# Editing a minibinder against a HEPN AbiU2-like protein

The target is a HEPN AbiU2-like domain-containing protein from Gammaproteobacteria, and the sequence here may be just one domain of it. The site combines a stretch of strands and loops with the protein's N-terminal tail.

Target sequence: MKIVDLNDKWAVLIGRLFIAFGSIERTTHNCLIDWLKDPTYAHISKMRFSQRVDVIIDLLGTLEFVEQNKADLIQGLKKAKKLAEKRNIVAHNPLMLDLFDGDFKEIIISNTKDGVTITFEELQQITQSAESLSTELINTCTKIKLEGWEGLPITSQLRRDC

Starting binder, 84 residues: SERELEYVLVDENGNVLVEADVTLYGDVDEREARRIMDDFMERVRDLPNLSDEELLEIVMDLNDRMYERFGSKYRIKILILRPN

Modelled complex:
Amino acid sequence: MKIVDLNDKWAVLIGRLFIAFGSIERTTHNCLIDWLKDPTYAHISKMRFSQRVDVIIDLLGTLEFVEQNKADLIQGLKKAKKLAEKRNIVAHNPLMLDLFDGDFKEIIISNTKDGVTITFEELQQITQSAESLSTELINTCTKIKLEGWEGLPITSQLRRDC
Amino acid sequence: SERELEYVLVDENGNVLVEADVTLYGDVDEREARRIMDDFMERVRDLPNLSDEELLEIVMDLNDRMYERFGSKYRIKILILRPN
Repeated sequence: MKIVDLNDKWAVLIGRLFIAFGSIERTTHNCLIDWLKDPTYAHISKMRFSQRVDVIIDLLGTLEFVEQNKADLIQGLKKAKKLAEKRNIVAHNPLMLDLFDGDFKEIIISNTKDGVTITFEELQQITQSAESLSTELINTCTKIKLEGWEGLPITSQLRRDC
Repeated sequence: SERELEYVLVDENGNVLVEADVTLYGDVDEREARRIMDDFMERVRDLPNLSDEELLEIVMDLNDRMYERFGSKYRIKILILRPN
């Protein structure tokens, strides 16, 4: 019987969370590669995720895409920023045993933010949200890529500079 | 406002095996809490040789003894770094 993380249930959720965020971050890079010339992308790709998302949102306000698709992507990106804050808590803080009131439970406790914790149930919700969001972002970015597709890919780079 | 106690168990090579942070609320007798924690730390001194079942019993007993003595006026947060 493993006293901490019985049956690896925390480890599995954390692994799934990081896999989902790998996809989320890749999707933000793919969108920028399609929309920006190499020198500009090289600067933006070095930014923290939160800053990169802010740039994408601002850029979407200037690009000619279907307004509903832009709104959907902006909403998804804002969700991604909030989830990234939770992912960072998971990444930088330990899983501990919390003994109180005759009970005990496993909990992630922030070393740097007073009173900030992640329970197992919260981790389930965070991980599920990240997985759903990774799919949502891929689909929304694909819709934007395919706007006006009638036998040819739509990219602003194919139309503007080549 | 709250009283906090810190405990660390290290092995012969200086590797940390257990860190425990105890918070005591209200007028809890700190000396009694320390005695219970000292017993816990002695029982886990041999952590590499404890089975998971033995370690679980020791942790459950710690929590039971704290609750019996202090009711809800304590909290203990334990990090266990068990060797593979």

The binder's third strand pairs with the target's backbone at L97 and L99, while its second helix lies against target I3, L99 and F104. All structures and effects on binding here are computed, not measured. Each step edits the template, meaning the best binder so far, and is judged against it.

## Step 1: N63→K/Y67→H/I76→V

Q: Binder N63 hydrogen-bonds to the backbone of target G102 and D103, Y67 rests on target D101 and G102, and I76 pairs with target L99. What if all three change?

A: The result is a large predicted loss, so the template stays. No reliable bound arrangement emerges, leaving the cause unclear.

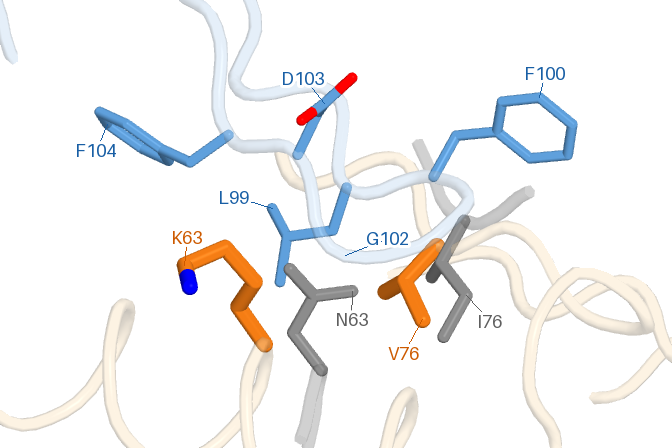
N63→K and I76→V near target L99, G102 and D103, with old side chains gray, new ones orange and target residues blue. Each close-up shows one of several predicted models, with close polar atoms joined by dashes; the description keeps to bonds found in a majority of the models.

## Step 2: Y67→H/K77→L/L81→F

Q: Besides Y67, this edits binder K77, which touches target I109, and L81, which has no steady contact. How does it fare?

A: It is a poorer predicted binder, with no dependable placement on the target. Y67→H appears in both losses so far, but never alone.

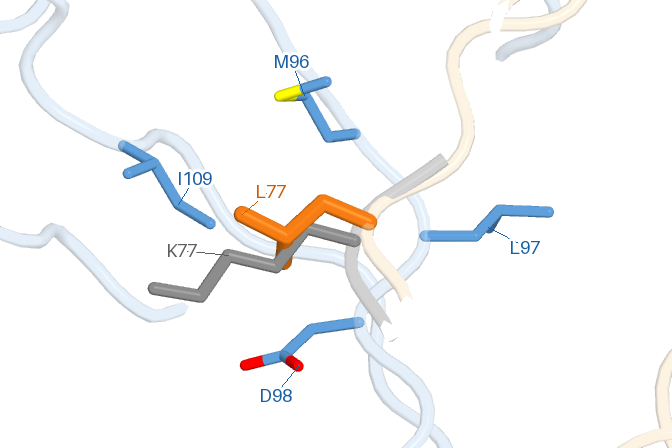
K77→L beside target M96, D98 and I109.

## Step 3: V59→I/N63→Q/I76→V

Q: Binder V59 sits against target I3 and L99, which N63 and I76 also touch. What does adding or removing one carbon at each position do?

A: The edits are predicted to impair binding, and the docking is uncertain. All three border target L99, so the fit there may be sensitive to shape.

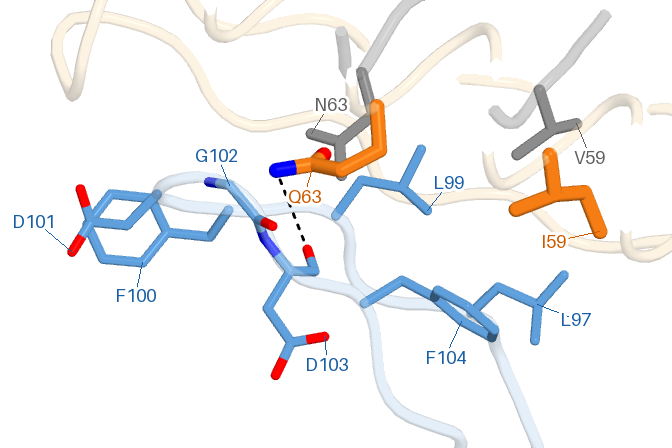
N63→Q and V59→I around target L99, G102 and F104.

## Step 4: E53→K/V59→I/Y74→D

Q: Binder E53 has no lasting contact, while Y74 lies on target F100 and hydrogen-bonds to the G102 backbone. What happens when both change along with V59?

A: This is expected to be a much weaker binder, and it finds no convincing position. An aspartate near target D98 and D101 might be repelled, though the other edits could be responsible.

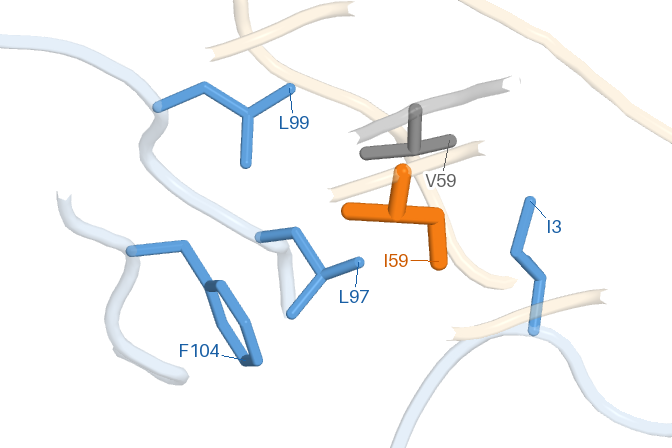
V59→I among target I3, L97, L99 and F104.

## Step 5: N63→K/K77→I

Q: What if lysine replaces the binder asparagine that bonds to target G102 and D103, and isoleucine replaces the lysine on target I109?

A: The design is predicted to bind more weakly. The modelled complex is too uncertain to say why.

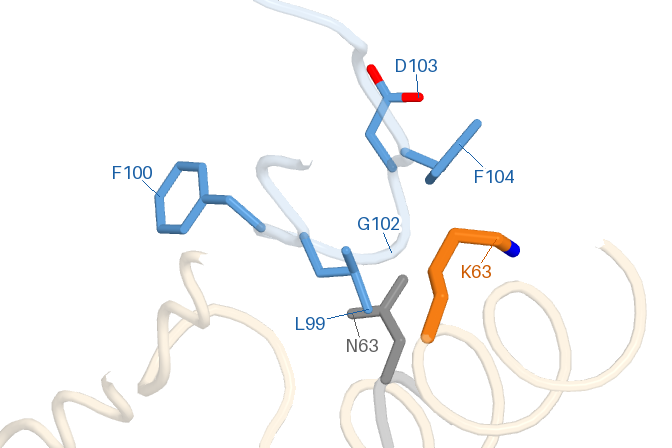
N63→K beside target L99, G102, D103 and F104.

## Step 6: D38→N/K77→I

Q: Binder D38, in the first helix, has no regular contact with the target. What comes of neutralizing it while changing K77, next to target I109?

A: A predicted loss follows, again without a trustworthy complex. Every design that replaces K77 with a hydrophobic residue has lost so far, though always with other edits present.

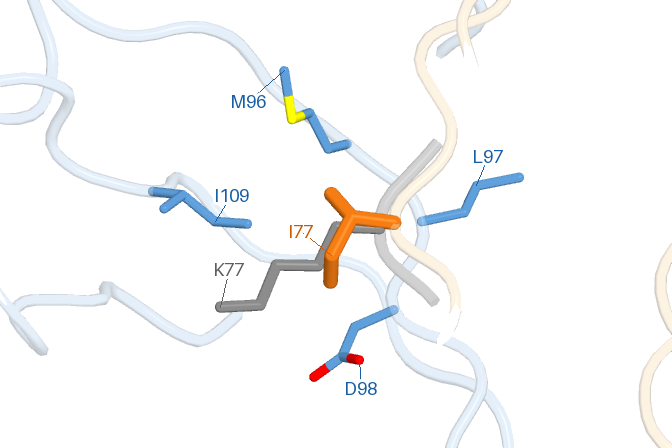
K77→I near target M96, D98 and I109.

## Step 7: V10→R/I80→Y

Q: Binder V10, in the first strand, makes no steady contact, and I80 touches target I3. What do larger side chains do here?

A: They are predicted to improve binding, and this design becomes the template. Neither new residue holds a consistent contact, although binder L79 now meets target M96. The third strand may sit differently, but the contacts explain little of the gain.

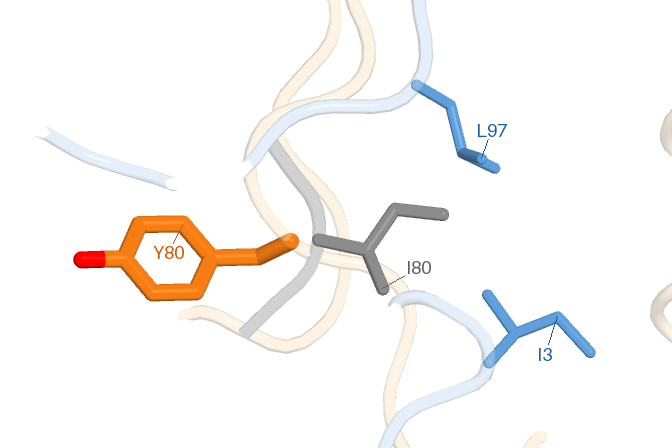
I80→Y near target I3 and L97.

## Step 8: Y74→A/K77→R/L81→Q

Q: In this template, binder Y74 contacts target F100 and G102, K77 lies on target M96 and I109, and L81 reaches target I3. How does replacing all three turn out?

A: The design is expected to be a stronger binder and takes over as the template. R77 forms a salt bridge with target D98, while A74 only grazes the target and Q81 has no stable contact. Binder S72, L79 and Y80 pick up target F100, P94 and I3, respectively. The salt bridge or the resettled strand could account for the gain.

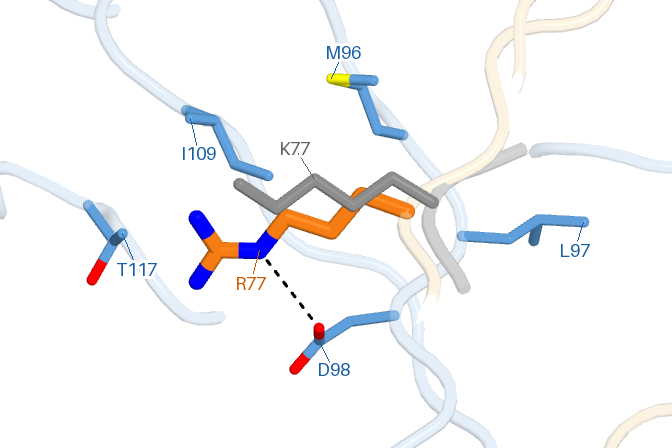
K77→R beside target M96, D98 and I109.

## Step 9: L47→Q/L50→A/N63→F

Q: Binder L47 and L50 make no steady contacts, while N63 bonds to the backbone of target G102 and D103. What follows when both leucines change and a ring replaces that amide?

A: Predicted binding is about the same, and the template is kept. F63 settles on target L99 and F104 without the hydrogen bonds. Binder Y25 gains target F100, but L55, L56 and V59 each lose a contact, so gains and losses may cancel.

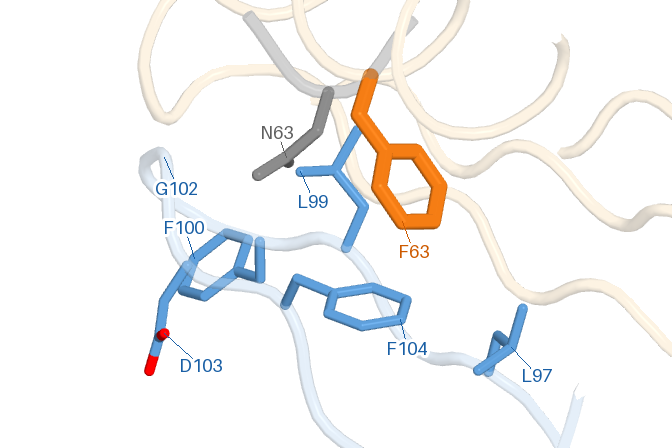
N63→F beside target L99, G102 and F104.

## Step 10: Y67→R/S72→M

Q: Binder Y67 covers target D101 and G102, and S72 touches target F100 and D101. What do long, flexible replacements do?

A: There is no real change in predicted binding, so neither is kept. Both touch the same target residues as before, and R67 shows no salt bridge with D101. This loop seems to accept varied partners.

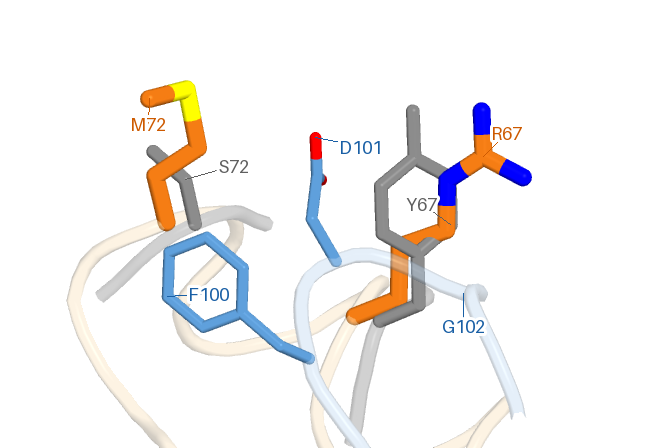
Y67→R and S72→M against target F100, D101 and G102.

## Step 11: D52→W/L56→W/I76→K

Q: Binder D52 meets target M1 and K2, L56 touches target F104, and I76 lies on target L99. What is the effect of two tryptophans and a lysine?

A: The design is a far poorer predicted binder. The new residues keep those partners, and W52 adds target L6, but binder V59 loses target F104, L62 loses L99, and N63 loses its bond to G102. The bulky rings may displace the helix, or the lysine's charge may be costly beside hydrophobic L99.

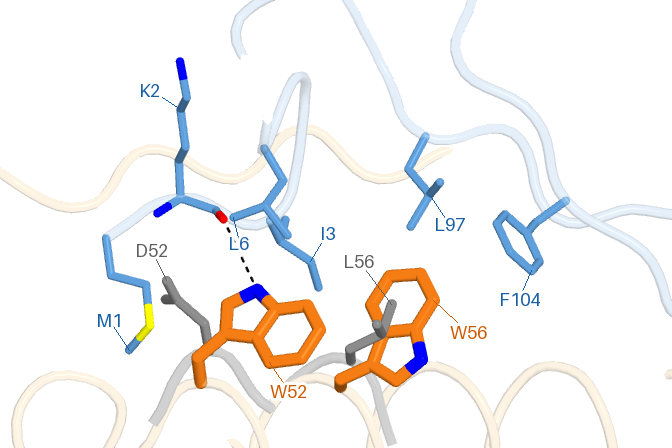
D52→W and L56→W near target M1, K2, L6 and F104.

## Step 12: R75→P/R77→S/I78→R

Q: Binder R75 and R77 form salt bridges with target D98, and I78 pairs with target L97 and touches L99. What happens when this stretch is rewritten?

A: It is predicted to bind much more weakly, with no credible bound structure. Both arginines that met D98 are gone, proline suits strands poorly, and R78 may put a charge among leucines. Any of these could contribute.

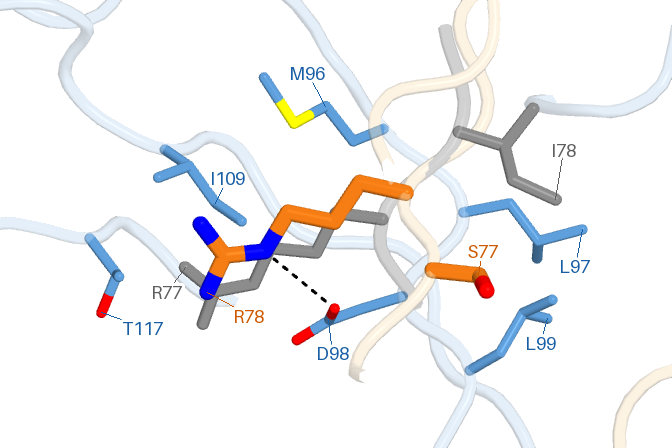
I78→R and R77→S near target L97, D98 and L99.

## Step 13: D52→S/L55→M/L62→F

Q: Along the binder's helix, D52 meets target M1 and K2, L55 touches target I3, and L62 touches target L99. How do these swaps compare?

A: Predicted binding holds roughly level, and the template stands. S52 just brushes the target's tail, while M55 and F62 keep their partners. Hydrophobic character may matter more than exact shape at those two positions.

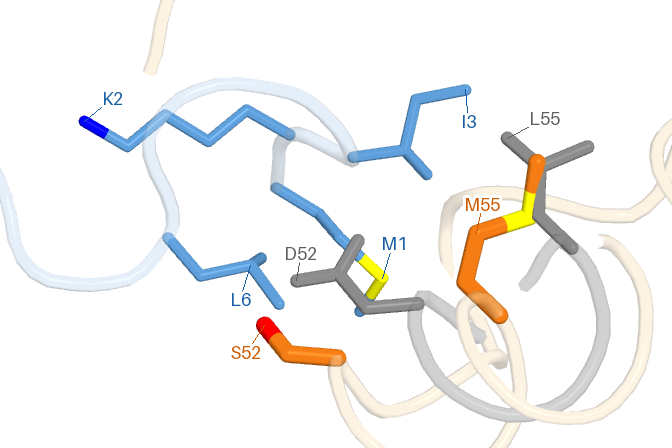
D52→S and L55→M by target M1, K2 and I3.

## Step 14: L47→F/S51→A/I78→V

Q: Binder L47 and S51 have no steady partners, while I78 pairs with target L97 and leans on L99. What if the first two change and I78 shrinks?

A: The prediction is essentially unchanged, so the edits are dropped. F47 and A51 remain uninvolved. V78 loses target L99 but keeps the backbone bond to L97, suggesting that this side-chain contact is dispensable.

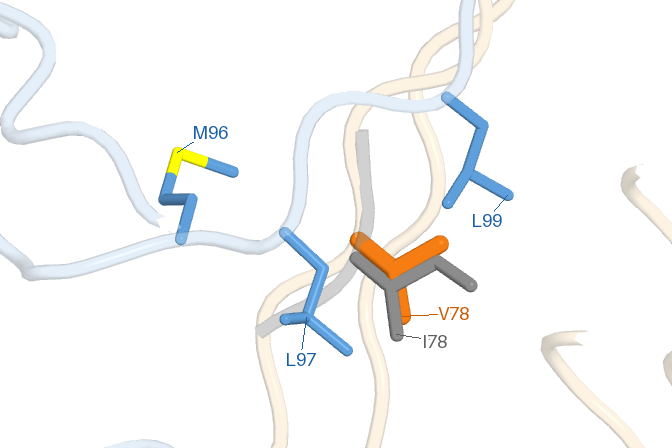
I78→V beside target M96, L97 and L99.

## Step 15: L55→V/N63→K/R77→I

Q: Binder L55 touches target I3, N63 bonds to the backbone of target G102 and D103, and R77 forms a salt bridge with target D98. What does this combination do?

A: It is predicted to bind more tightly and becomes the template. K63 stretches across target L99, G102, D103 and F104, bonding to the G102 backbone. I77 gives up the salt bridge and lies on target M96, D98 and I109, while V55 scarcely reaches I3.

Broader packing may explain the gain. Yet K63 and I77 together lost in step 5, so their value appears to depend on V55 or on the edits adopted since.

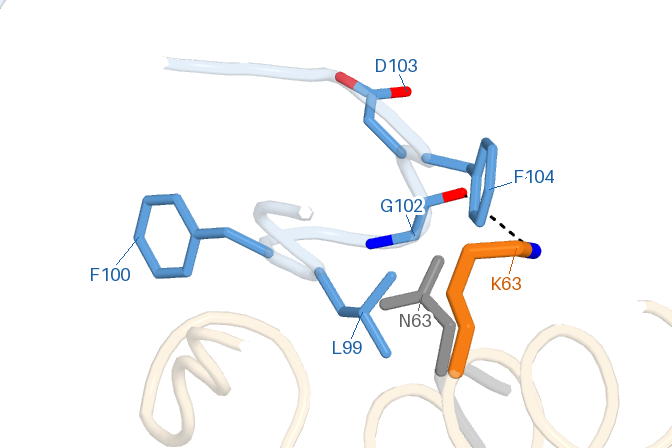
N63→K against target L99, G102, D103 and F104.

## The resulting design

The step 15 design is the best overall, a much better predicted binder than the start, with a confidently modelled interface. It carries V10→R/L55→V/N63→K/Y74→A/K77→I/I80→Y/L81→Q.

Final binder: SERELEYVLRDENGNVLVEADVTLYGDVDEREARRIMDDFMERVRDLPNLSDEEVLEIVMDLKDRMYERFGSKARIIILYQRPN

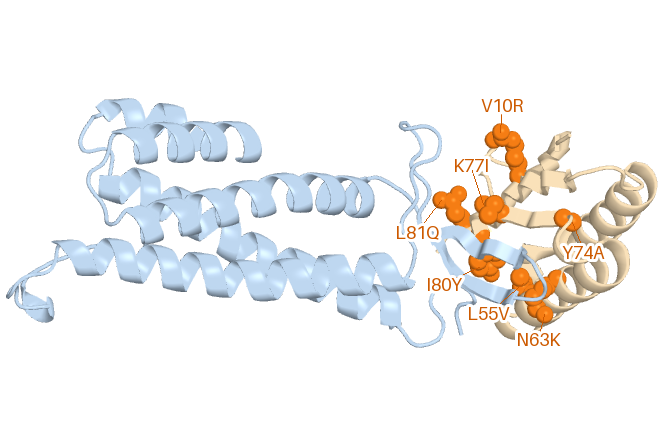
The final complex, with the target pale blue, the binder pale orange and side chains that differ from the start as orange spheres.

## What this target wants from a binder

The predictions favor a strand whose positions 76 and 78 pair with the backbone of target L99 and L97. Isoleucine suits both, and valine is tolerated at 78. Binder R75 supplies a salt bridge to target D98, while I77, L79 and Y80 cover target I109, M96, P94, I3 and V4.

On the helix, they favor hydrophobic side chains at 56, 59, 60 and 62 over target I3, L99 and F104. Position 63 does well with lysine reaching the target's G102 backbone, though lysine there and isoleucine at 77 helped only in the final setting. Positions 67 and 72 allow some variety, and 74 needs no ring.

The predictions argue against proline or buried charge in the pairing strand, stripping away all of target D98's positive partners, and crowding the helix with tryptophans. V59→I, Y67→H and I76→V also appear only in predicted losses. Because edits always came in groups, these warnings apply most firmly to the combinations tried.